# Side-chain swaps in a minibinder against the RimM PRC barrel

The starting design was a helical minibinder of 94 residues, set against the PRC barrel domain of ribosome maturation factor RimM from Gluconacetobacter diazotrophicus.

Target: QDEFYFTDLIGMDVRAQGTDAPLGRVLVVHDYGAGVSLELGGQGHAPLILPFTRACFPVVDVAAGRIEAVLPDEIEVQGDLSD

Starting design: SNLSPKEKKIVRRRARQHVIVLKEQIKEIGKDKEKLFKLVKGFAKQYKTEEELNIFKEQIKKVIGDEEAAEELINLVDYARLLILFEEEQKANQ

Computed backbone of the complex, before any changes:
């Protein structure tokens, strides 16, 4: 419920809603003037870019340090290179 | 070309994600042509070479099922690229 600055999100851990699977940390907040997207990255993970919409990020709680995301159907989280 | 096969694969994966994100963001902005162009330009800026940008345009064709909609987006990408290059030259020449 509290307001936050987009820059407050940088470095925060993002997890998939429901599964609690890690999706990465917020590396960059992209503001293209008509929409915001978050670029997520992590060691051993290919970067993800997700639209910052209520559908995709239903939980953003800066005080609790919690971001939960729901991936669009067409985006699949691949693990990094399989061993 | 400038990209190895492995580099092309990496760019293609990212480009596919960009198009999927773009598709979702278009739902939010609706019919506003100015916002659509700003959005497309923002994504186009991520591609530094013509080869990389061509990969992005190919992903638009593959992901955007409506052929007419895909062509409209590709035309906007082309226009955005020209503007980006013009703006970059203006900054360099100050």
């Amino acid at each position: 419920q509290d307001e936050f600055y987009f820059t407050d999100l940088i470095g925060m851990d993002v997890r998939a809603q429901g599964t609690d699977a890690p999706l990465g940390r917020v590396l960059v907040v992209h503001d293209y003037g008509a929409g915001v997207s978050l670029e997520l990255g992590g060691q051993g993970h290919a970067p993800l870019i997700l639209p910052f919409t209520r559908a995709c990020f239903p939980v953003v709680d800066v005080a609790a340090g919690r971001i939960e995301a729901v991936l669009p159907d067409e985006i699949e989280v691949q693990g990094d290179l399989s061993d | 070309s400038n990209l190895s096969p492995k580099e092309k694969k990496i760019v293609r994966r990212r480009a596919r994600q960009h198009v999927i994100v773009l598709k979702e963001q278009i739902k939010e902005i609706g019919k506003d042509k100015e916002k659509l162009f700003k959005l497309v330009k923002g994504f186009a800026k991520q591609y530094k070479t013509e080869e990389e940008l061509n990969i992005f345009k190919e992903q638009i064709k593959k992901v955007i099922g409506d052929e007419e909609a895909a062509e409209e987006l590709i035309n906007l990408v082309d226009y955005a690229r020209l503007l980006i290059l013009f703006e970059e030259e203006q900054k360099a020449n100050q």

Helix 1 supplied most of the interface. Its Q17 hydrogen-bonded to the backbone of target P47 and I49, V21 rested on target I49, L50 and P51, and R14 and K23 formed salt bridges with target E39 and E74, respectively. Helix 2 leaned on the target loop carrying Y32 and A34.

All structures were computed, as was every verdict on whether a swap helped, hurt or left binding alone. Each mutant was made from the best design so far and compared with it.

## R16K+K23V

R16K+K23V was predicted to bind more weakly and was dropped. On helix 1, R16 had only grazed target E74, while K23 paired with its charge. Valine cannot make that salt bridge, a plausible cost, though the mutant could not be placed reliably on the target.

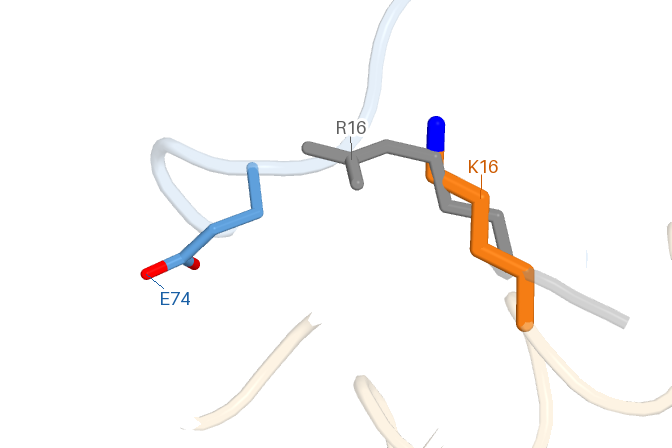
R16K beside target E74, with the old side chain gray, the new one orange and target residues blue. Throughout, dashed lines are the polar contacts of just the one model drawn; some don't hold up in repeat predictions, and the text doesn't count them.

## Q46H+I74V

With Q46H+I74V, predicted binding became much tighter, and both swaps were kept. Q46 on helix 2 had just brushed target Y32; histidine hydrogen-bonded to it and lay against target H30. Binder R14 also gained contact with target I49. A polar ring plausibly suits this aromatic patch, but I74V, away from the interface on helix 4, may have contributed.

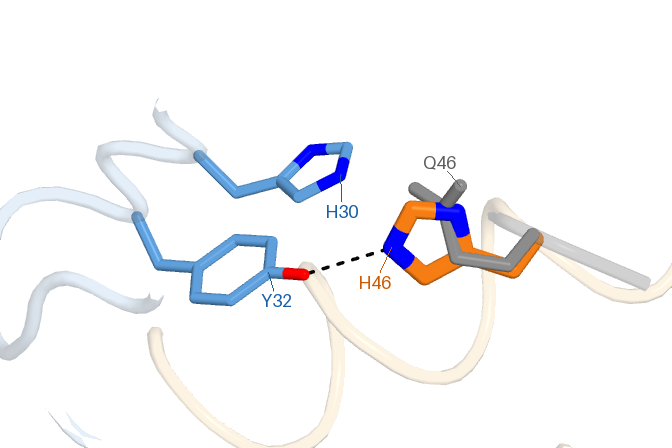
Q46H with target H30 and Y32.

## K9T+I20M

K9T+I20M was predicted to bind far more weakly and was discarded. K9 had only skimmed target L81, whereas I20 sat against target E74 and I75. Flexible methionine may fill that spot less well than branched isoleucine, but no dependable pose emerged to show it.

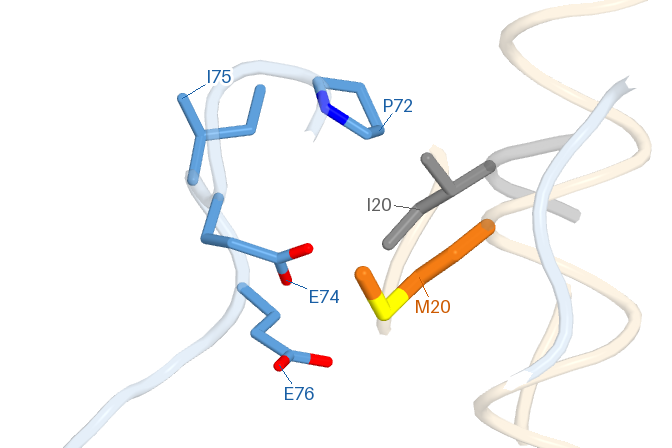
I20M among target P72, E74, I75 and E76.

## Q25L+I29V+K31G

Q25L+I29V+K31G was predicted to bind much more tightly and became the best design so far. On helix 1, Q25 had touched target G35 and hydrogen-bonded to the V36 backbone. Leucine gave up that bond but nestled among target Y32, G35, V36 and P51, suggesting that this patch favors nonpolar packing.

Binder position 29 still only grazed target A34 and loop position 31 stayed clear, though neither swap was tested alone. Binder R13 lost contact with target A46, and R16 its bond to the target E74 backbone.

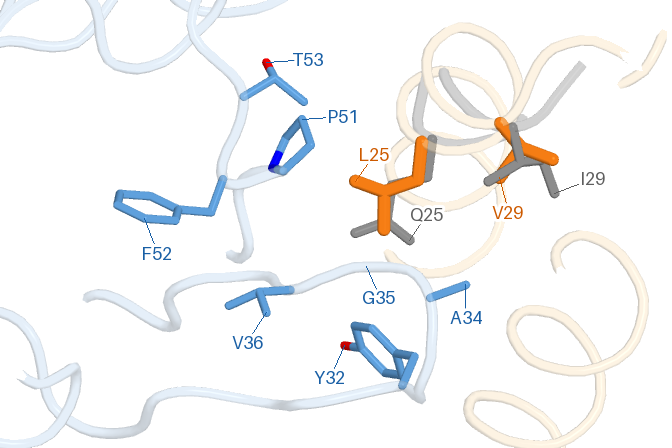
Q25L and I29V with target Y32, A34, G35, V36, P51, F52 and T53.

## E28D+F43L

Predicted binding was essentially unchanged by E28D+F43L, so neither swap was adopted. The shorter aspartate on helix 1 nearly lost touch with target T53, while leucine on helix 2 preserved phenylalanine's contact with target Y32. Binder R13 and R16 recovered their lost contacts. Position 43 apparently did not need a ring.

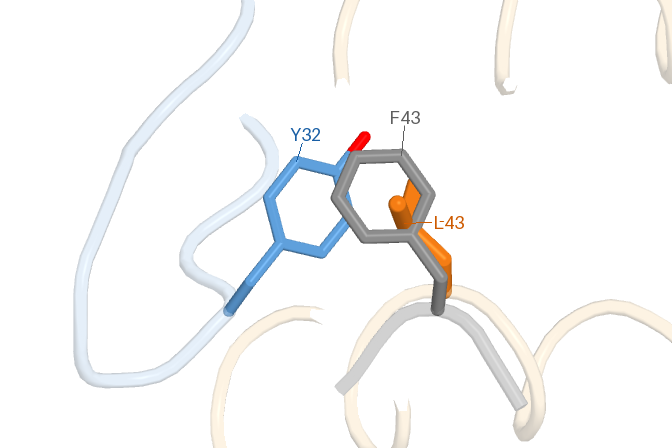
F43L against target Y32.

## V21I+K23L

V21I+K23L gave much weaker predicted binding and was set aside. The larger isoleucine kept target I49 and P51 but traded L50 for S37, and L23 forfeited the salt bridge to target E74. Binder Q17 lost its bond to the target I49 backbone, and K35 and H46 lost contacts too, suggesting a disturbed fit.

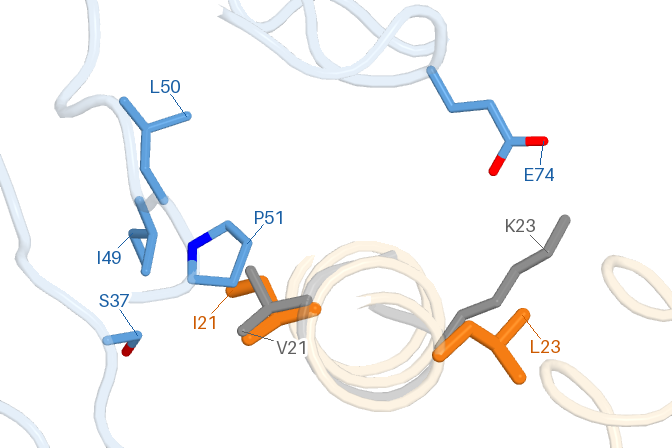
V21I and K23L with target S37, I49, L50, P51 and E74.

## K6Q+L25M

K6Q+L25M was predicted to bind much more weakly and was not kept. Binder position 6 made no lasting contact either way. Methionine retained leucine's partners and added target S37, yet binder L39 left target G35 and H46 left target H30. The longer side chain may have nudged helix 2 away.

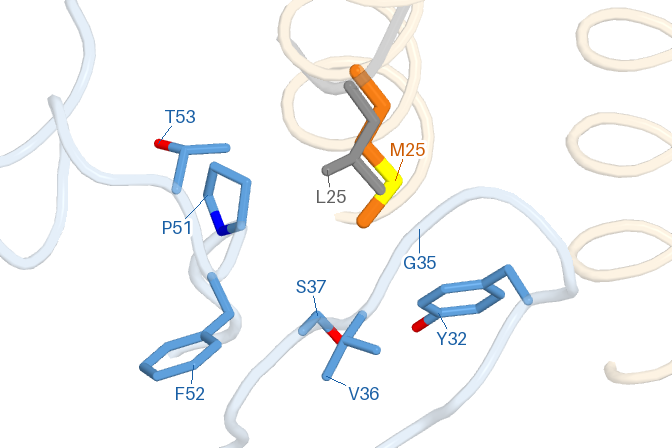
L25M among target Y32, G35, V36, S37, P51, F52 and T53.

## R14W+V21L+K38D

Predicted binding fell sharply with R14W+V21L+K38D, which was rejected. The swaps removed the salt bridge to target E39, enlarged the side chain facing target I49, L50 and P51, and reversed a helix 2 charge beside target A34. Without a trustworthy pose, their effects could not be separated.

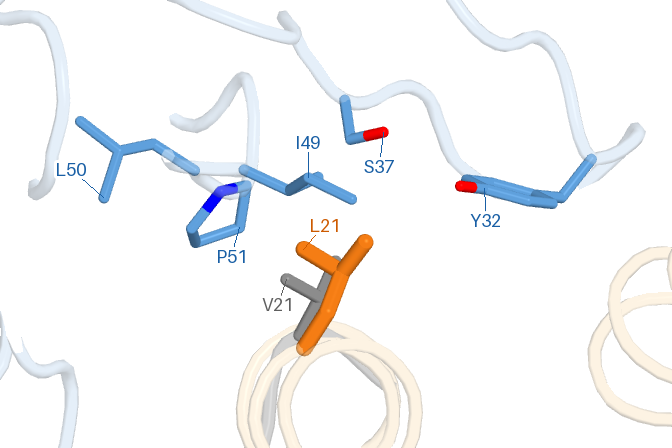
V21L with target Y32, S37, I49, L50 and P51.

## K6Y+R14N+L25Q

K6Y+R14N+L25Q was also predicted to bind far more weakly and was dropped; its placement was uncertain. K6 had been off the interface, but neutral asparagine could not replace R14's salt bridge to target E39. Glutamine at 25 had been compatible with the starting pose, so its return alone may not explain the loss.

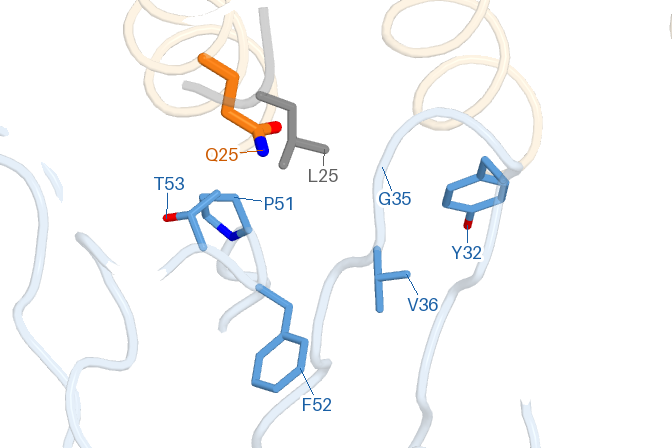
L25Q among target Y32, G35, V36, P51, F52 and T53.

## V21D+E28W

V21D+E28W weakened predicted binding greatly and was discarded, with no convincing pose. Aspartate put a charge where valine had met nonpolar target I49, L50 and P51, which was probably costly. Tryptophan also added bulk where glutamate had rested on target T53.

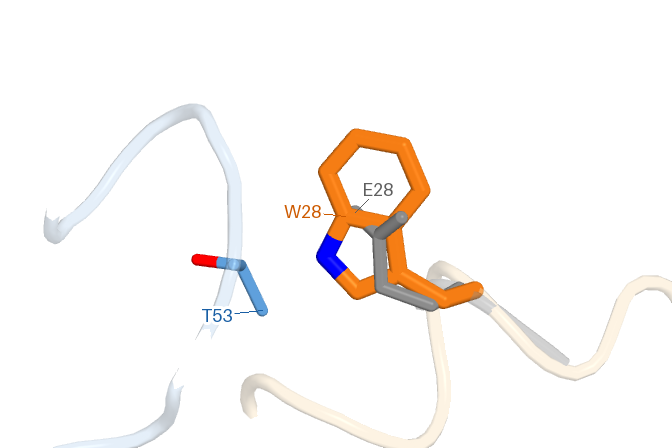
E28W near target T53, with the mutant laid onto the earlier design's pose.

## K6E+K23E+L25M

K6E+K23E+L25M was predicted to bind much more weakly and went no further. Position 6 stayed off the target, while K23E turned the salt bridge with target E74 into a likely repulsion between acids. M25 again reached target S37 as binder L39 lost target G35, echoing the earlier methionine mutant.

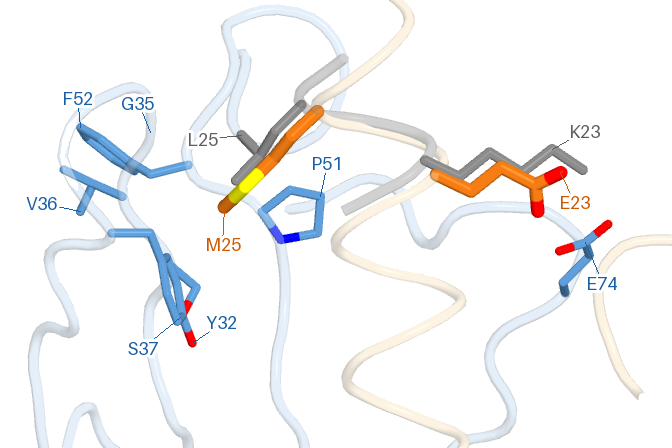
L25M and K23E with target Y32, G35, V36, S37, P51, F52 and E74.

## K9L+F43Y

For K9L+F43Y, predicted binding was far weaker, and the pair was left behind. L9 newly reached target L81, and tyrosine kept target Y32 while hydrogen-bonding to target S37. However, binder L25 lost target Y32 and H46 lost target H30. The added hydroxyl may have won its bond at the expense of nearby packing.

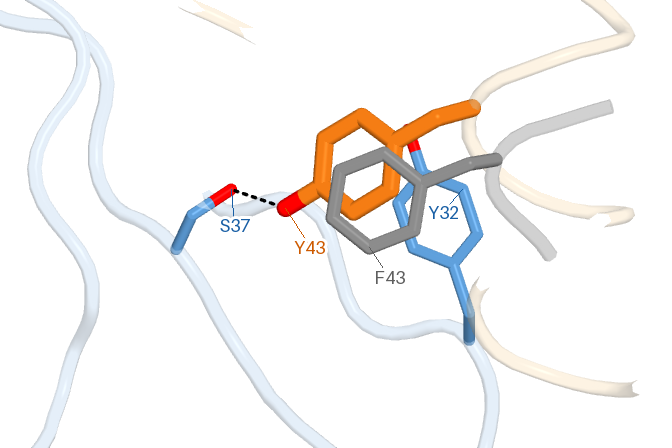
F43Y with target Y32 and S37.

## V21Y+L25W+K35F

V21Y+L25W+K35F was predicted to bind far more weakly and was not retained. Large rings replaced both aliphatic residues around target P51, along with the helix 2 lysine touching target A34. Crowding was a plausible cause, though no reliable pose confirmed it.

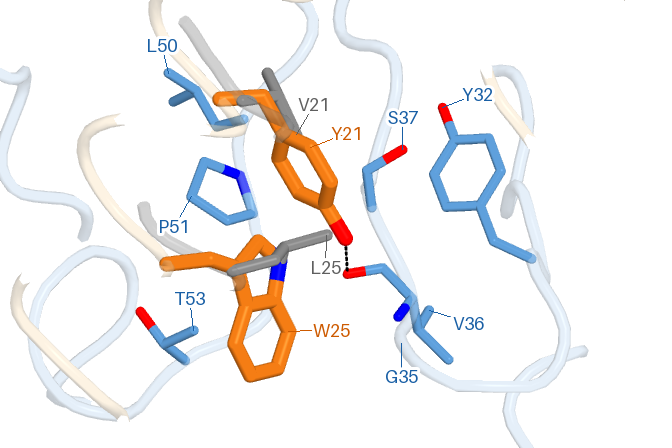
L25W and V21Y with target Y32, G35, V36, S37, L50, P51 and T53.

## K9L+F43R

K9L+F43R brought a large drop in predicted binding and was rejected. Like tyrosine, arginine touched target Y32 and bonded to S37, while binder L25, L39 and H46 lost contacts. A long polar residue seemed to disturb this patch, but both mutants carried K9L, again touching target L81, so that swap remained a suspect.

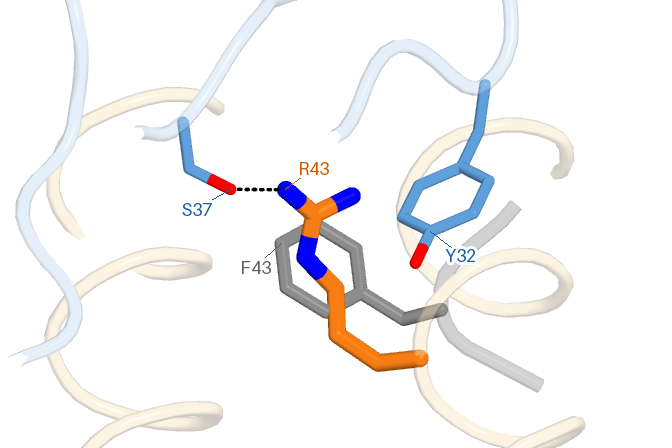
F43R with target Y32 and S37.

## V21L+K23G+F43E

V21L+K23G+F43E was predicted to bind much more weakly and was set aside, its position on the target unresolved. Leucine enlarged the residue facing target I49, L50 and P51, glycine removed the salt bridge to target E74, and glutamate put a charge beside target Y32. Any of these could have hurt.

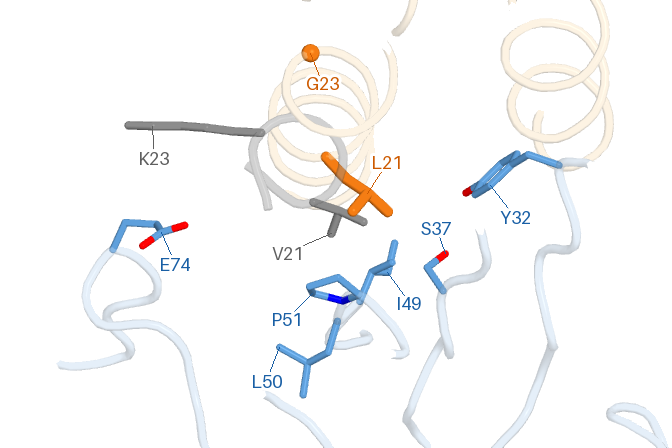
V21L and K23G with target Y32, S37, I49, L50, P51 and E74.

## E28A+H46R

E28A+H46R was predicted to bind about as tightly as the best design so far, which stayed in place. Alanine scarcely reached target T53, again suggesting that contact was dispensable. Arginine hydrogen-bonded to target H30 and lay against Y32, covering histidine's partners. Gains at binder H18 and V21 may have offset losses at Q17, K35 and L39.

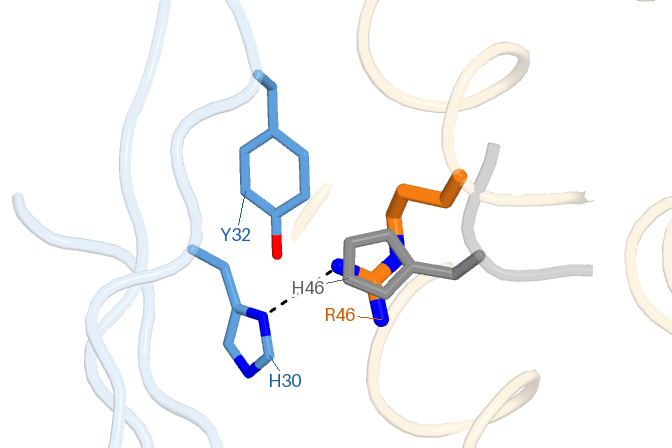
H46R with target H30 and Y32.

## V19A+F43I

V19A+F43I was predicted to bind more tightly, and both swaps were kept. Position 19 on helix 1 stayed off the target, and isoleucine took over phenylalanine's contact with target Y32. Binder R13 gained target A46 and a bond to the P47 backbone, and Q17 gained target L48, while L39 lost target G35. Smaller side chains may have let helix 1 settle, but the contacts did not reveal which swap mattered.

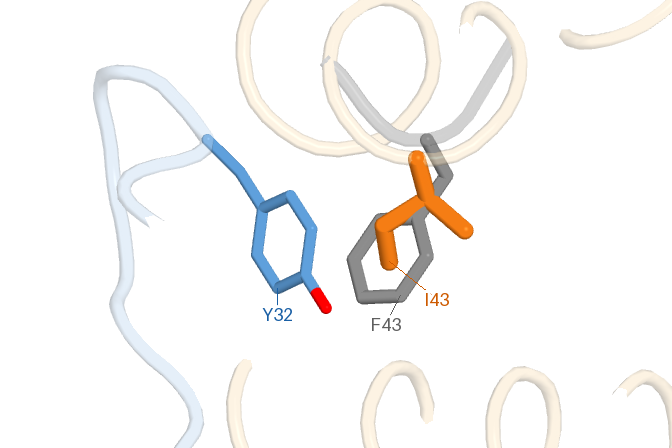
F43I against target Y32.

## What this target wants from a binder

The best design overall carried V19A+Q25L+I29V+K31G+F43I+Q46H+I74V. It had a confidently modelled interface and was predicted to bind much more tightly than the start.

Final design: SNLSPKEKKIVRRRARQHAIVLKELIKEVGGDKEKLFKLVKGIAKHYKTEEELNIFKEQIKKVIGDEEAAEELVNLVDYARLLILFEEEQKANQ

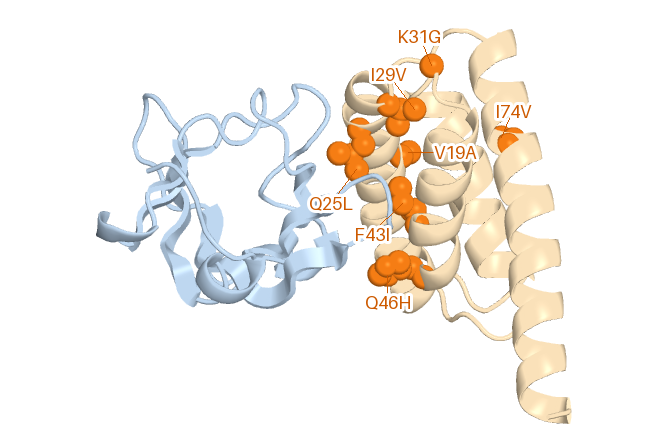
The final complex, with the target pale blue, the binder pale orange and side chains that differ from the start as orange spheres.

The predictions favored a helix with modestly sized nonpolar residues at its center: I20 against target P72, E74 and I75, V21 on target I49, L50 and P51, and L25 between target Y32 and P51. Around these, the favored designs kept positive R14 and K23 opposite target E39 and E74, while R13 and Q17, never swapped, bonded to the target backbone.

On helix 2, the predictions favored a nonpolar residue such as isoleucine at 43 beside target Y32, and histidine or arginine at 46 near target H30. Binder position 28 tolerated shorter side chains.

They argued against removing either salt bridge, enlarging or charging position 21, putting methionine or tryptophan at 25, and placing polar groups at 43. Because swaps always came in groups, these preferences remained inferences. New contacts repeatedly accompanied weaker predicted binding when neighboring packing was lost.